# Tuning a minibinder against an RloB-like protein

The target is an RloB-like protein from Actinomycetes, possibly just one domain of it. The site combines a helix, a β-strand and neighbouring loops, with hydrophobic side chains lying among charged ones.

Target sequence: MAADRRRRRRAPRTEKTSILLVTNGALTEKIYLEELKRRALRSEAATEQNFAVKVVFINGETDTLIKKLSSPHGDTKSYDEVWLVVDEDGRDRHPFLDNCTRQTTKARSWYGVVSRPCFEVWLIAHYEQVRRYADQKDAQTHYRRLIPDALGAKEIPSDFPYDAVGDAVPRSHLDGTPQPPLEELPPMPGTGMPHLVQRLGLVPKV

Starting binder, 82 residues: SASASAASSSSPAGRAARRRRRLRLARRFLRRSGSRLARLSDDELERLLADYGLDDPLDDYLENEPAFALKIAYIVRREREQ

Structure prediction before any mutation:
Amino acid sequence: MAADRRRRRRAPRTEKTSILLVTNGALTEKIYLEELKRRALRSEAATEQNFAVKVVFINGETDTLIKKLSSPHGDTKSYDEVWLVVDEDGRDRHPFLDNCTRQTTKARSWYGVVSRPCFEVWLIAHYEQVRRYADQKDAQTHYRRLIPDALGAKEIPSDFPYDAVGDAVPRSHLDGTPQPPLEELPPMPGTGMPHLVQRLGLVPKV
Amino acid sequence: SASASAASSSSPAGRAARRRRRLRLARRFLRRSGSRLARLSDDELERLLADYGLDDPLDDYLENEPAFALKIAYIVRREREQ
Repeated sequence: MAADRRRRRRAPRTEKTSILLVTNGALTEKIYLEELKRRALRSEAATEQNFAVKVVFINGETDTLIKKLSSPHGDTKSYDEVWLVVDEDGRDRHPFLDNCTRQTTKARSWYGVVSRPCFEVWLIAHYEQVRRYADQKDAQTHYRRLIPDALGAKEIPSDFPYDAVGDAVPRSHLDGTPQPPLEELPPMPGTGMPHLVQRLGLVPKV
Repeated sequence: SASASAASSSSPAGRAARRRRRLRLARRFLRRSGSRLARLSDDELERLLADYGLDDPLDDYLENEPAFALKIAYIVRREREQ
């Protein structure tokens, strides 16, 4: 038996928590994150927490992303949370994760979400358990076999199983591997995406 | 001389200029795809782009025309599936 004190005591929030989701992937990640936004905003968590979500594509490498978003033109001052969704892409992402930690202030949190070797690991997990991959191309080949031949390799089918997001969490790492902390590099294969979908209330924290 | 200054992307003039460029590029790419969507009014096209997340002033699609073209091609395919 568990009491939910938040429901009994909470007044509605008078101002929305503003969440910015950023990707440097122009097609695949942007499509997925836009649908994630739509589902999150319809969920009970969005009503209860009163948050708004915006999804943007920013061209460039991780250092460029943070520099652009931190500049006056970046306008991140309007957001309480900034989530940066990036691939490993054969790069060392420890400096990127460290930079997100250093950018975090009382006024604004910065979260880095890395997928190893690439974002397709998370997409595959909506269909089935991920396996070991030699590199990014190997993971992309696995994803390619799961989607219709007519689609481009970077597309997401209209019938993609977005509702499988809860199953995707344990499937997005090798069997038995716990969800890694966001500030640490995920295993290979692995991804920080479970933290984001949990933040948006699409998956309960366990 | 104030009129000679480049409008910032956050000013009303800068936002209007970005809107015009976004719609012009989207129409160009829609025409390349042979899509009837190229004939939408400005308001209709803007609404379509917003539905697919292409209306945000922070987005870099205007600064990356190949990425914008890919997104438009995706929109064309999705709209034809309906």

All structures and binding changes here come from a computer model's assessment of predicted interfaces, not from experiments. Each trial mutates the binder's parent sequence, the best design so far.

## Trial 1. What do L58F, D60K, L70Y and Y74L do?

Result: The variant ranks worse and cannot be placed reliably on the target. In the parent sequence, L58 rests on target V56, D60 forms a salt bridge with target K68, L70 grazes target L27, and Y74 covers target L27 and I31. Lysine at 60 could turn attraction into repulsion, though any of the mutations may contribute.

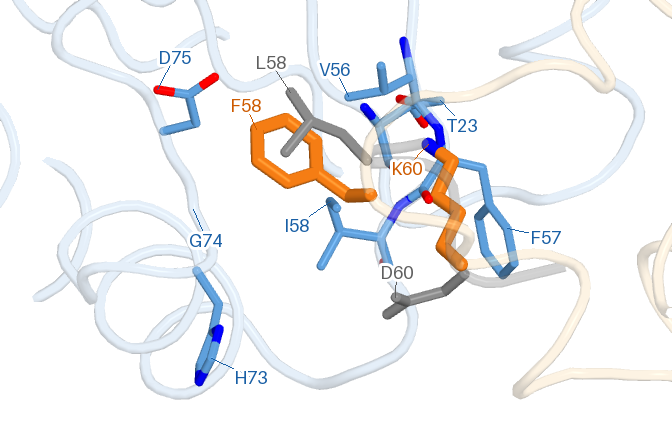
D60K and L58F overlaid on the earlier pose near target V56, F57 and I58, with old side chains gray, new ones orange and target residues blue. These views use one predicted model apiece and draw its polar contacts as dashes; only those that persist from model to model count as bonds in the text.

## Trial 2. How do D51Y and G53A fare?

Result: Predicted binding is weaker, with no dependable pose. Binder D51 only brushes target R38, while loop residue G53 hydrogen-bonds to target K30 through its backbone. Glycine may allow a turn that alanine strains.

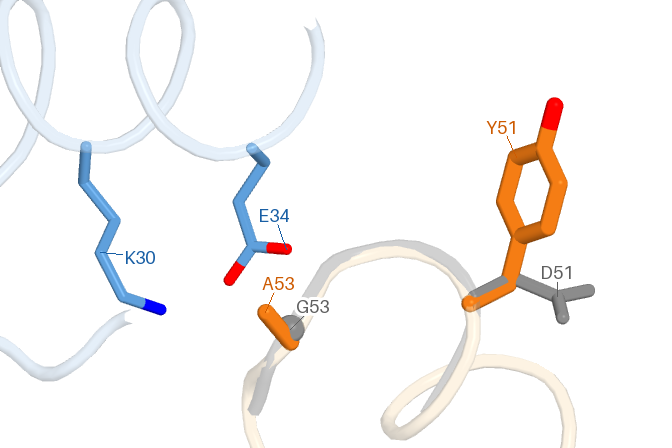
D51Y and G53A overlaid on the earlier pose near target K30 and E34.

## Trial 3. What happens with D60S and P66E?

Result: The design ranks far better and becomes the parent sequence. Serine, in binder helix 4, keeps the aspartate's backbone hydrogen bonds with target F57 and N59 but gives up the K68 salt bridge. Binder N64 gains packing against target N59, and position 66 makes no lasting contact either way.

These contacts hardly explain so large a gain. A smaller, neutral residue may fit better at 60, or removing proline may steady helix 5.

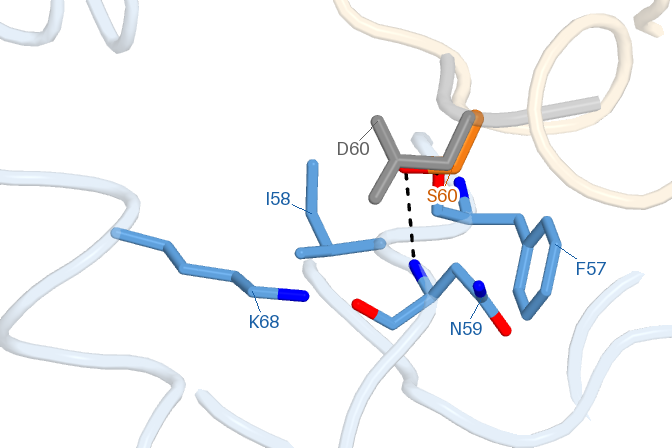
D60S beside target F57, I58, N59 and K68.

## Trial 4. What about S60V, E63Q and K71R?

Result: Predicted binding is sharply reduced, and the pose becomes uncertain. Branched valine may crowd the target strand where serine fits. Glutamine removes a charge at the edge of target N59, and arginine retains the positive charge that K71 holds near target K30.

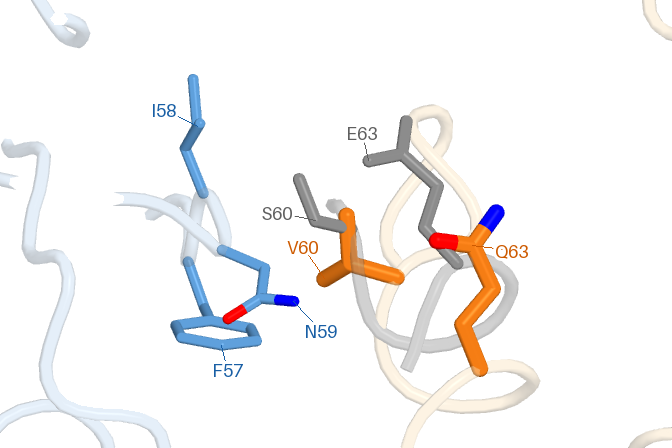
S60V and E63Q near target F57, I58 and N59.

## Trial 5. How do D55E, S60G and K71L change things?

Result: Predicted binding is improved, and all three mutations carry forward. In a binder loop, the longer E55 reaches target K54 for a new salt bridge. G60 sheds serine's packing but keeps the backbone hydrogen bond to target F57. L71 replaces a like-charge encounter with target K30 by hydrophobic contact with target L27. Any of these could help.

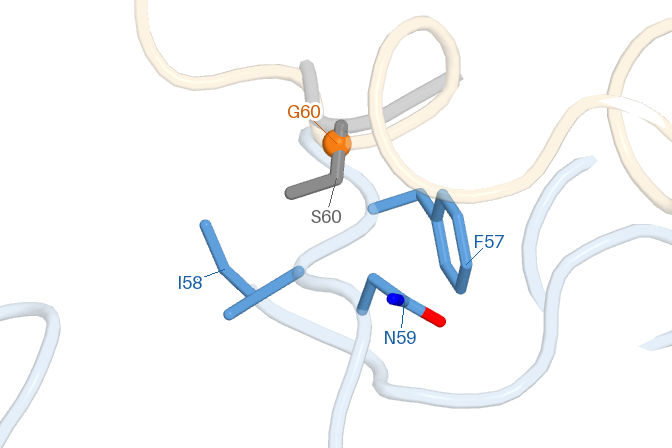
S60G beside target F57, I58 and N59.

## Trial 6. What follows from A6P, L58S and E81S?

Result: This variant ranks worse. Binder L58 lies against target L20, V56 and G74, and small, polar serine loses that packing, the likeliest cost. Binder D56 also leaves target V56. Positions 6 and 81 lose only glancing contacts.

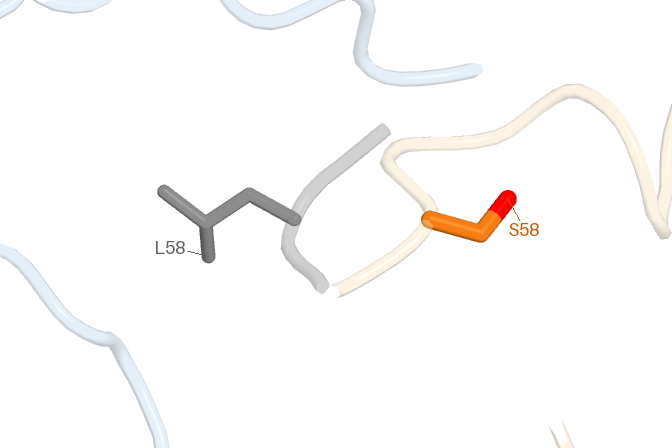
L58S with the old binder overlaid on the new pose and no target residues drawn.

## Trial 7. What do G53A, E63K and R77M do?

Result: Predicted binding is much weaker, and no convincing pose emerges. The mutations alter the glycine that bonds to target K30, reverse the charge paired with target K68, and remove the charge paired with target E155. Their separate costs are unknown.

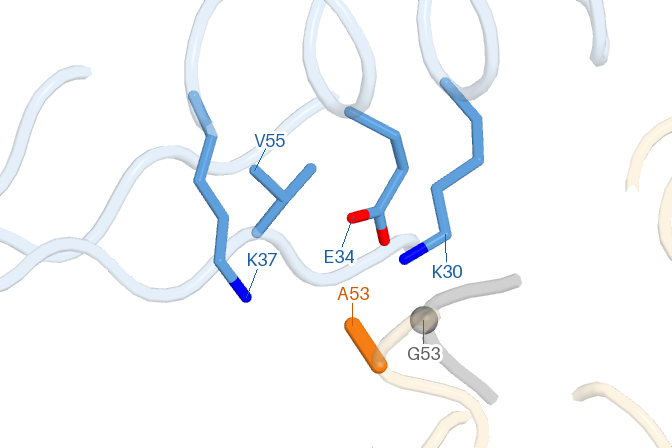
G53A near target K30, E34, K37 and V55.

## Trial 8. How do G60L and R78H fare?

Result: The pair ranks far worse, without a trustworthy pose. Binder R78 only skims target S158, so suspicion falls on position 60. Its backbone bonds directly to target F57, probably leaving little room for leucine.

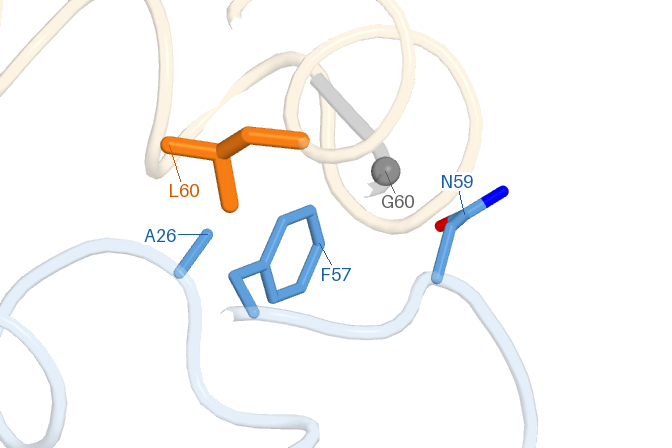
G60L overlaid on the earlier pose near target A26, F57 and N59.

## Trial 9. What happens with L58Y, D59T and E63R?

Result: Predicted binding is greatly reduced. Tyrosine still touches target V56 and adds a hydrogen bond to the target D75 backbone. However, T59 loses the aspartate's links to target K30, V56 and F57, and R63 loses the salt bridge with target K68. Stripping acids from this lysine-flanked surface plausibly outweighs the gain.

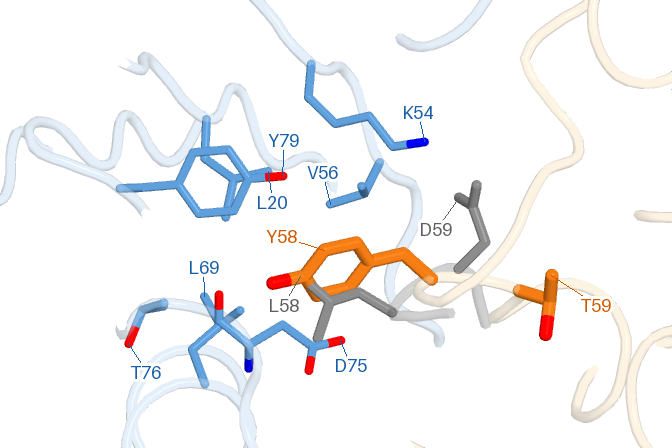
L58Y and D59T near target L20, K54, V56 and D75.

## Trial 10. What about S9G, Y52H and A67L?

Result: The design ranks far worse. Binder position 9 stays off the target, and 52 remains peripheral. L67 packs more fully against target A26 and F57, but binder E63 and N64 lose interactions with target N59. The larger residue may wedge its neighbours away.

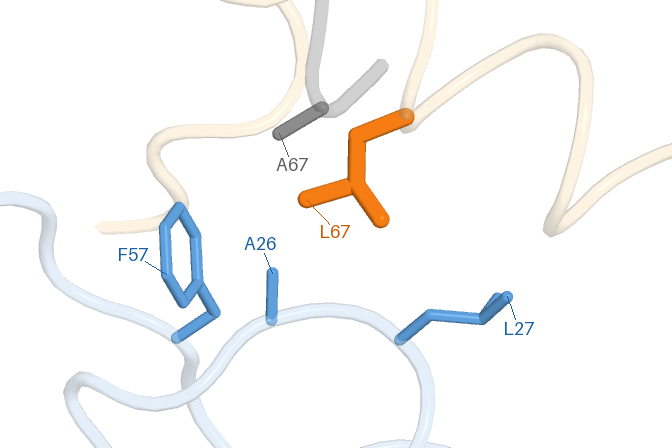
A67L beside target A26, L27 and F57.

## Trial 11. How do D59V and E63N change things?

Result: Predicted binding is far weaker. Valine makes no lasting contact where aspartate pairs with target K30, and asparagine loses glutamate's pairing with target K68. As in trial 9, both acids go together, so the parent sequence may depend on either or both.

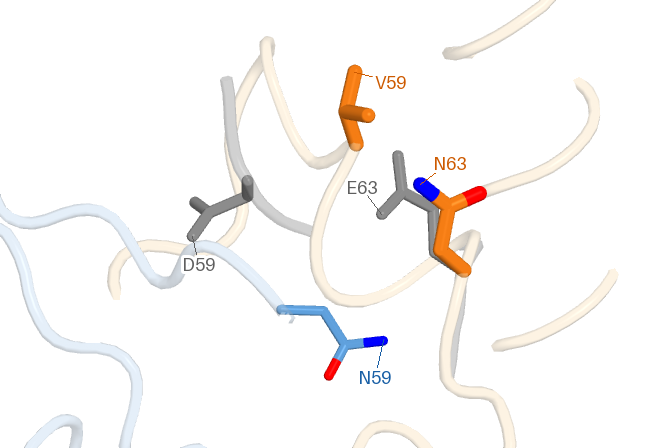
D59V and E63N near target N59, with the old binder overlaid on the new pose.

## Trial 12. What follows from E55R and L70V?

Result: The variant ranks much worse. Arginine exchanges a salt bridge with target K54 for a position near the like-charged target K37. V70 gains packing on target L27, but that apparently cannot offset the charge reversal.

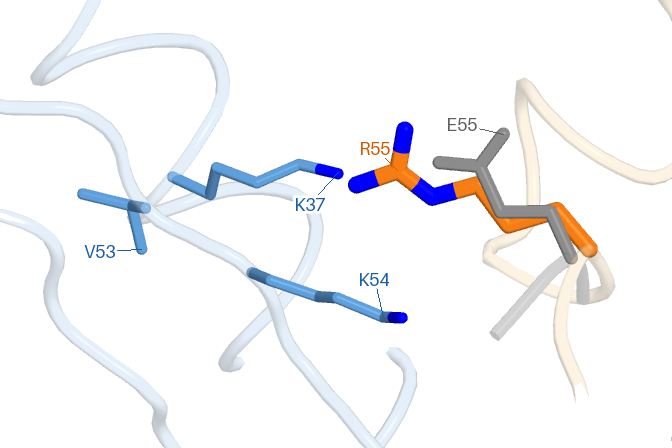
E55R near target K37, V53 and K54.

## Trial 13. What do G60Q, L70F, Y74M and R77Y do?

Result: Predicted binding is heavily reduced, with no reliable placement. Positions 60 and 70 both grow bulkier. Binder helix 5 also loses the ring that rests on target I31 and the charge that pairs with target E155. No single cause can be isolated.

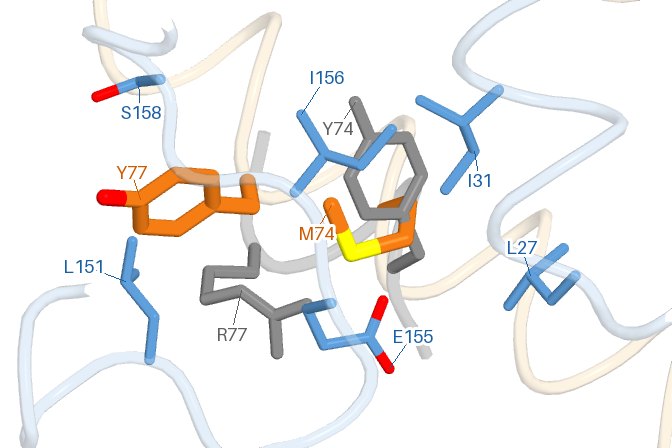
Y74M and R77Y near target L27, I31, E155 and I156.

## Trial 14. How do D51E and R77S fare?

Result: This pair ranks worse. Binder position 51 keeps its backbone hydrogen bond to target R38, whereas S77 loses the salt bridge with target E155. That points to the long, positive arginine as the more important loss.

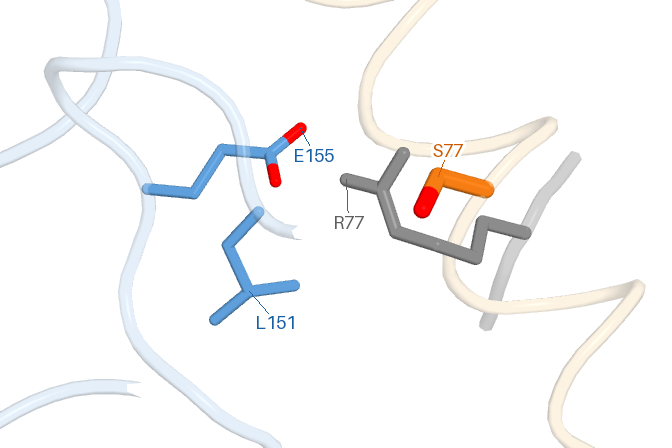
R77S near target L151 and E155.

## Trial 15. What happens with R39D, P57S, L70E and R78M?

Result: Predicted binding is stronger, giving a new parent sequence. Binder S57 packs against target F57 and hydrogen-bonds to its backbone, which proline, lacking a donor, cannot do. M78 settles against target S158, E70 lies loosely near target L27 and K154, and D39 makes no steady contact.

The pose shifts, so credit is hard to assign. Binder Y74 gains a hydrogen bond to the target I156 backbone, while binder E55 and D59 lose their salt bridges, suggesting that these pairings matter only in the earlier pose.

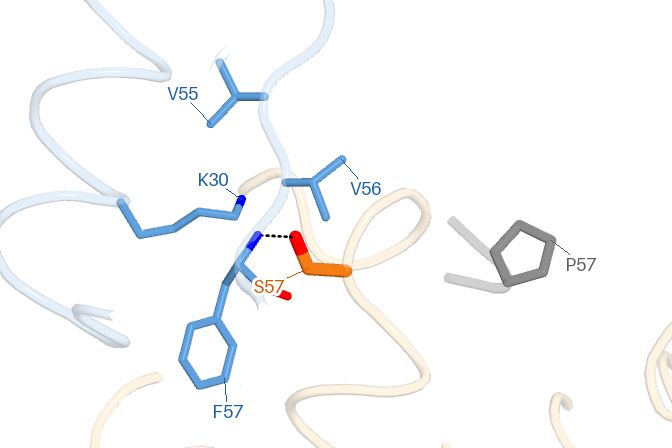
P57S near target K30, V55, V56 and F57, with the old binder overlaid on the new pose.

## Trial 16. What about Y52P, E70W, Y74M and E81Q?

Result: The design ranks far worse, and its pose is unresolved. Methionine cannot reproduce Y74's ring packing on target L27 and I31 together with its hydrogen bond to I156. Proline may also distort binder helix 3, tryptophan adds bulk near target L27, and glutamine alters the partner of target S158.

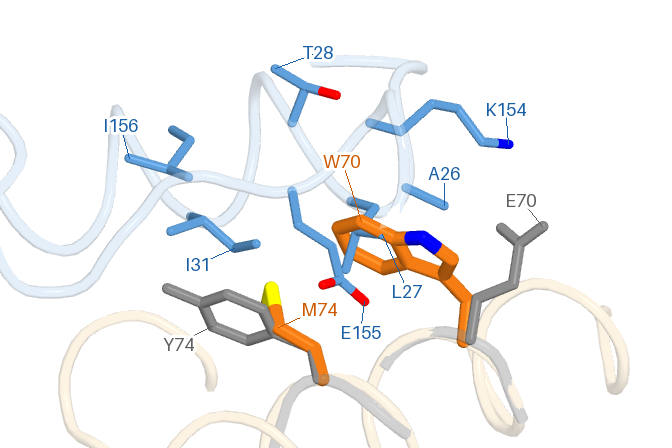
Y74M and E70W overlaid on the earlier pose near target L27, I31, K154 and I156.

## Trial 17. How do S57P, G60D, Y61F and M78R change things?

Result: Predicted binding is much weaker, and the pose moves. P57 loses the hydrogen bond to target F57, and F61, lacking tyrosine's hydroxyl, loses the one to target A26. Binder N64 leaves target N59. D60 and R78 form salt bridges with target K68 and E35, but these apparently do not compensate.

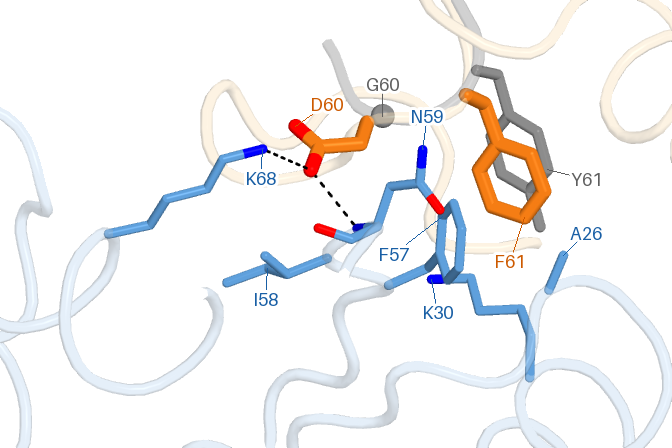
G60D and Y61F near target A26, K30, F57 and K68.

## What this target wants from a binder

The best design comes from trial 15 and carries R39D, D55E, P57S, D60G, P66E, L70E, K71L and R78M. It ranks far better than the start, with a confidently predicted interface.

Final sequence: SASASAASSSSPAGRAARRRRRLRLARRFLRRSGSRLADLSDDELERLLADYGLEDSLDGYLENEEAFAELIAYIVRMEREQ

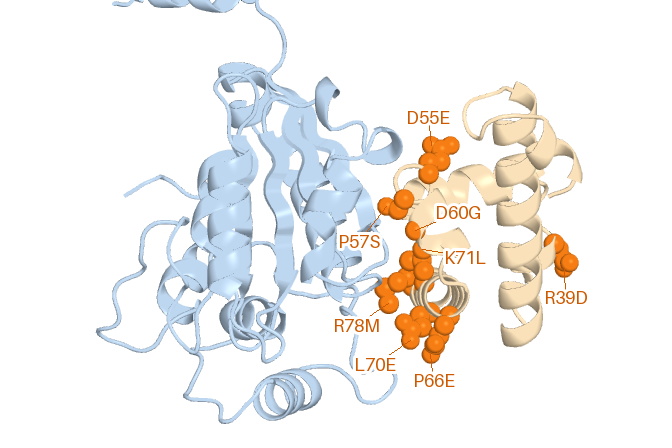
The final complex, with the target pale blue, the binder pale orange and side chains that differ from the start as orange spheres.

Mutations always come in groups, so preferences at single positions are inferences. Along the target strand and its neighbouring loops, the predictions favor hydrogen bonds and a close fit: binder S57 to target F57, Y61 to target A26, and N64 to target N59. They favor glycine or serine at binder position 60, and keeping G53, whose backbone meets target K30. Binder D51 and D56 add contacts with target R38 and K54.

On binder helix 5, they favor tyrosine at 74 over target L27 and I31, and arginine at 77 opposite target E155. Leucine suits 71, while M78 and E81 meet target S158.

The predictions disfavor bulk at binder position 60, and probably at 67, along with replacing L58 or removing the acids at 59 and 63 together. Avoid new positive charges facing the target's lysines, and do not assume that an extra salt bridge will make up for lost hydrogen bonds to its backbone.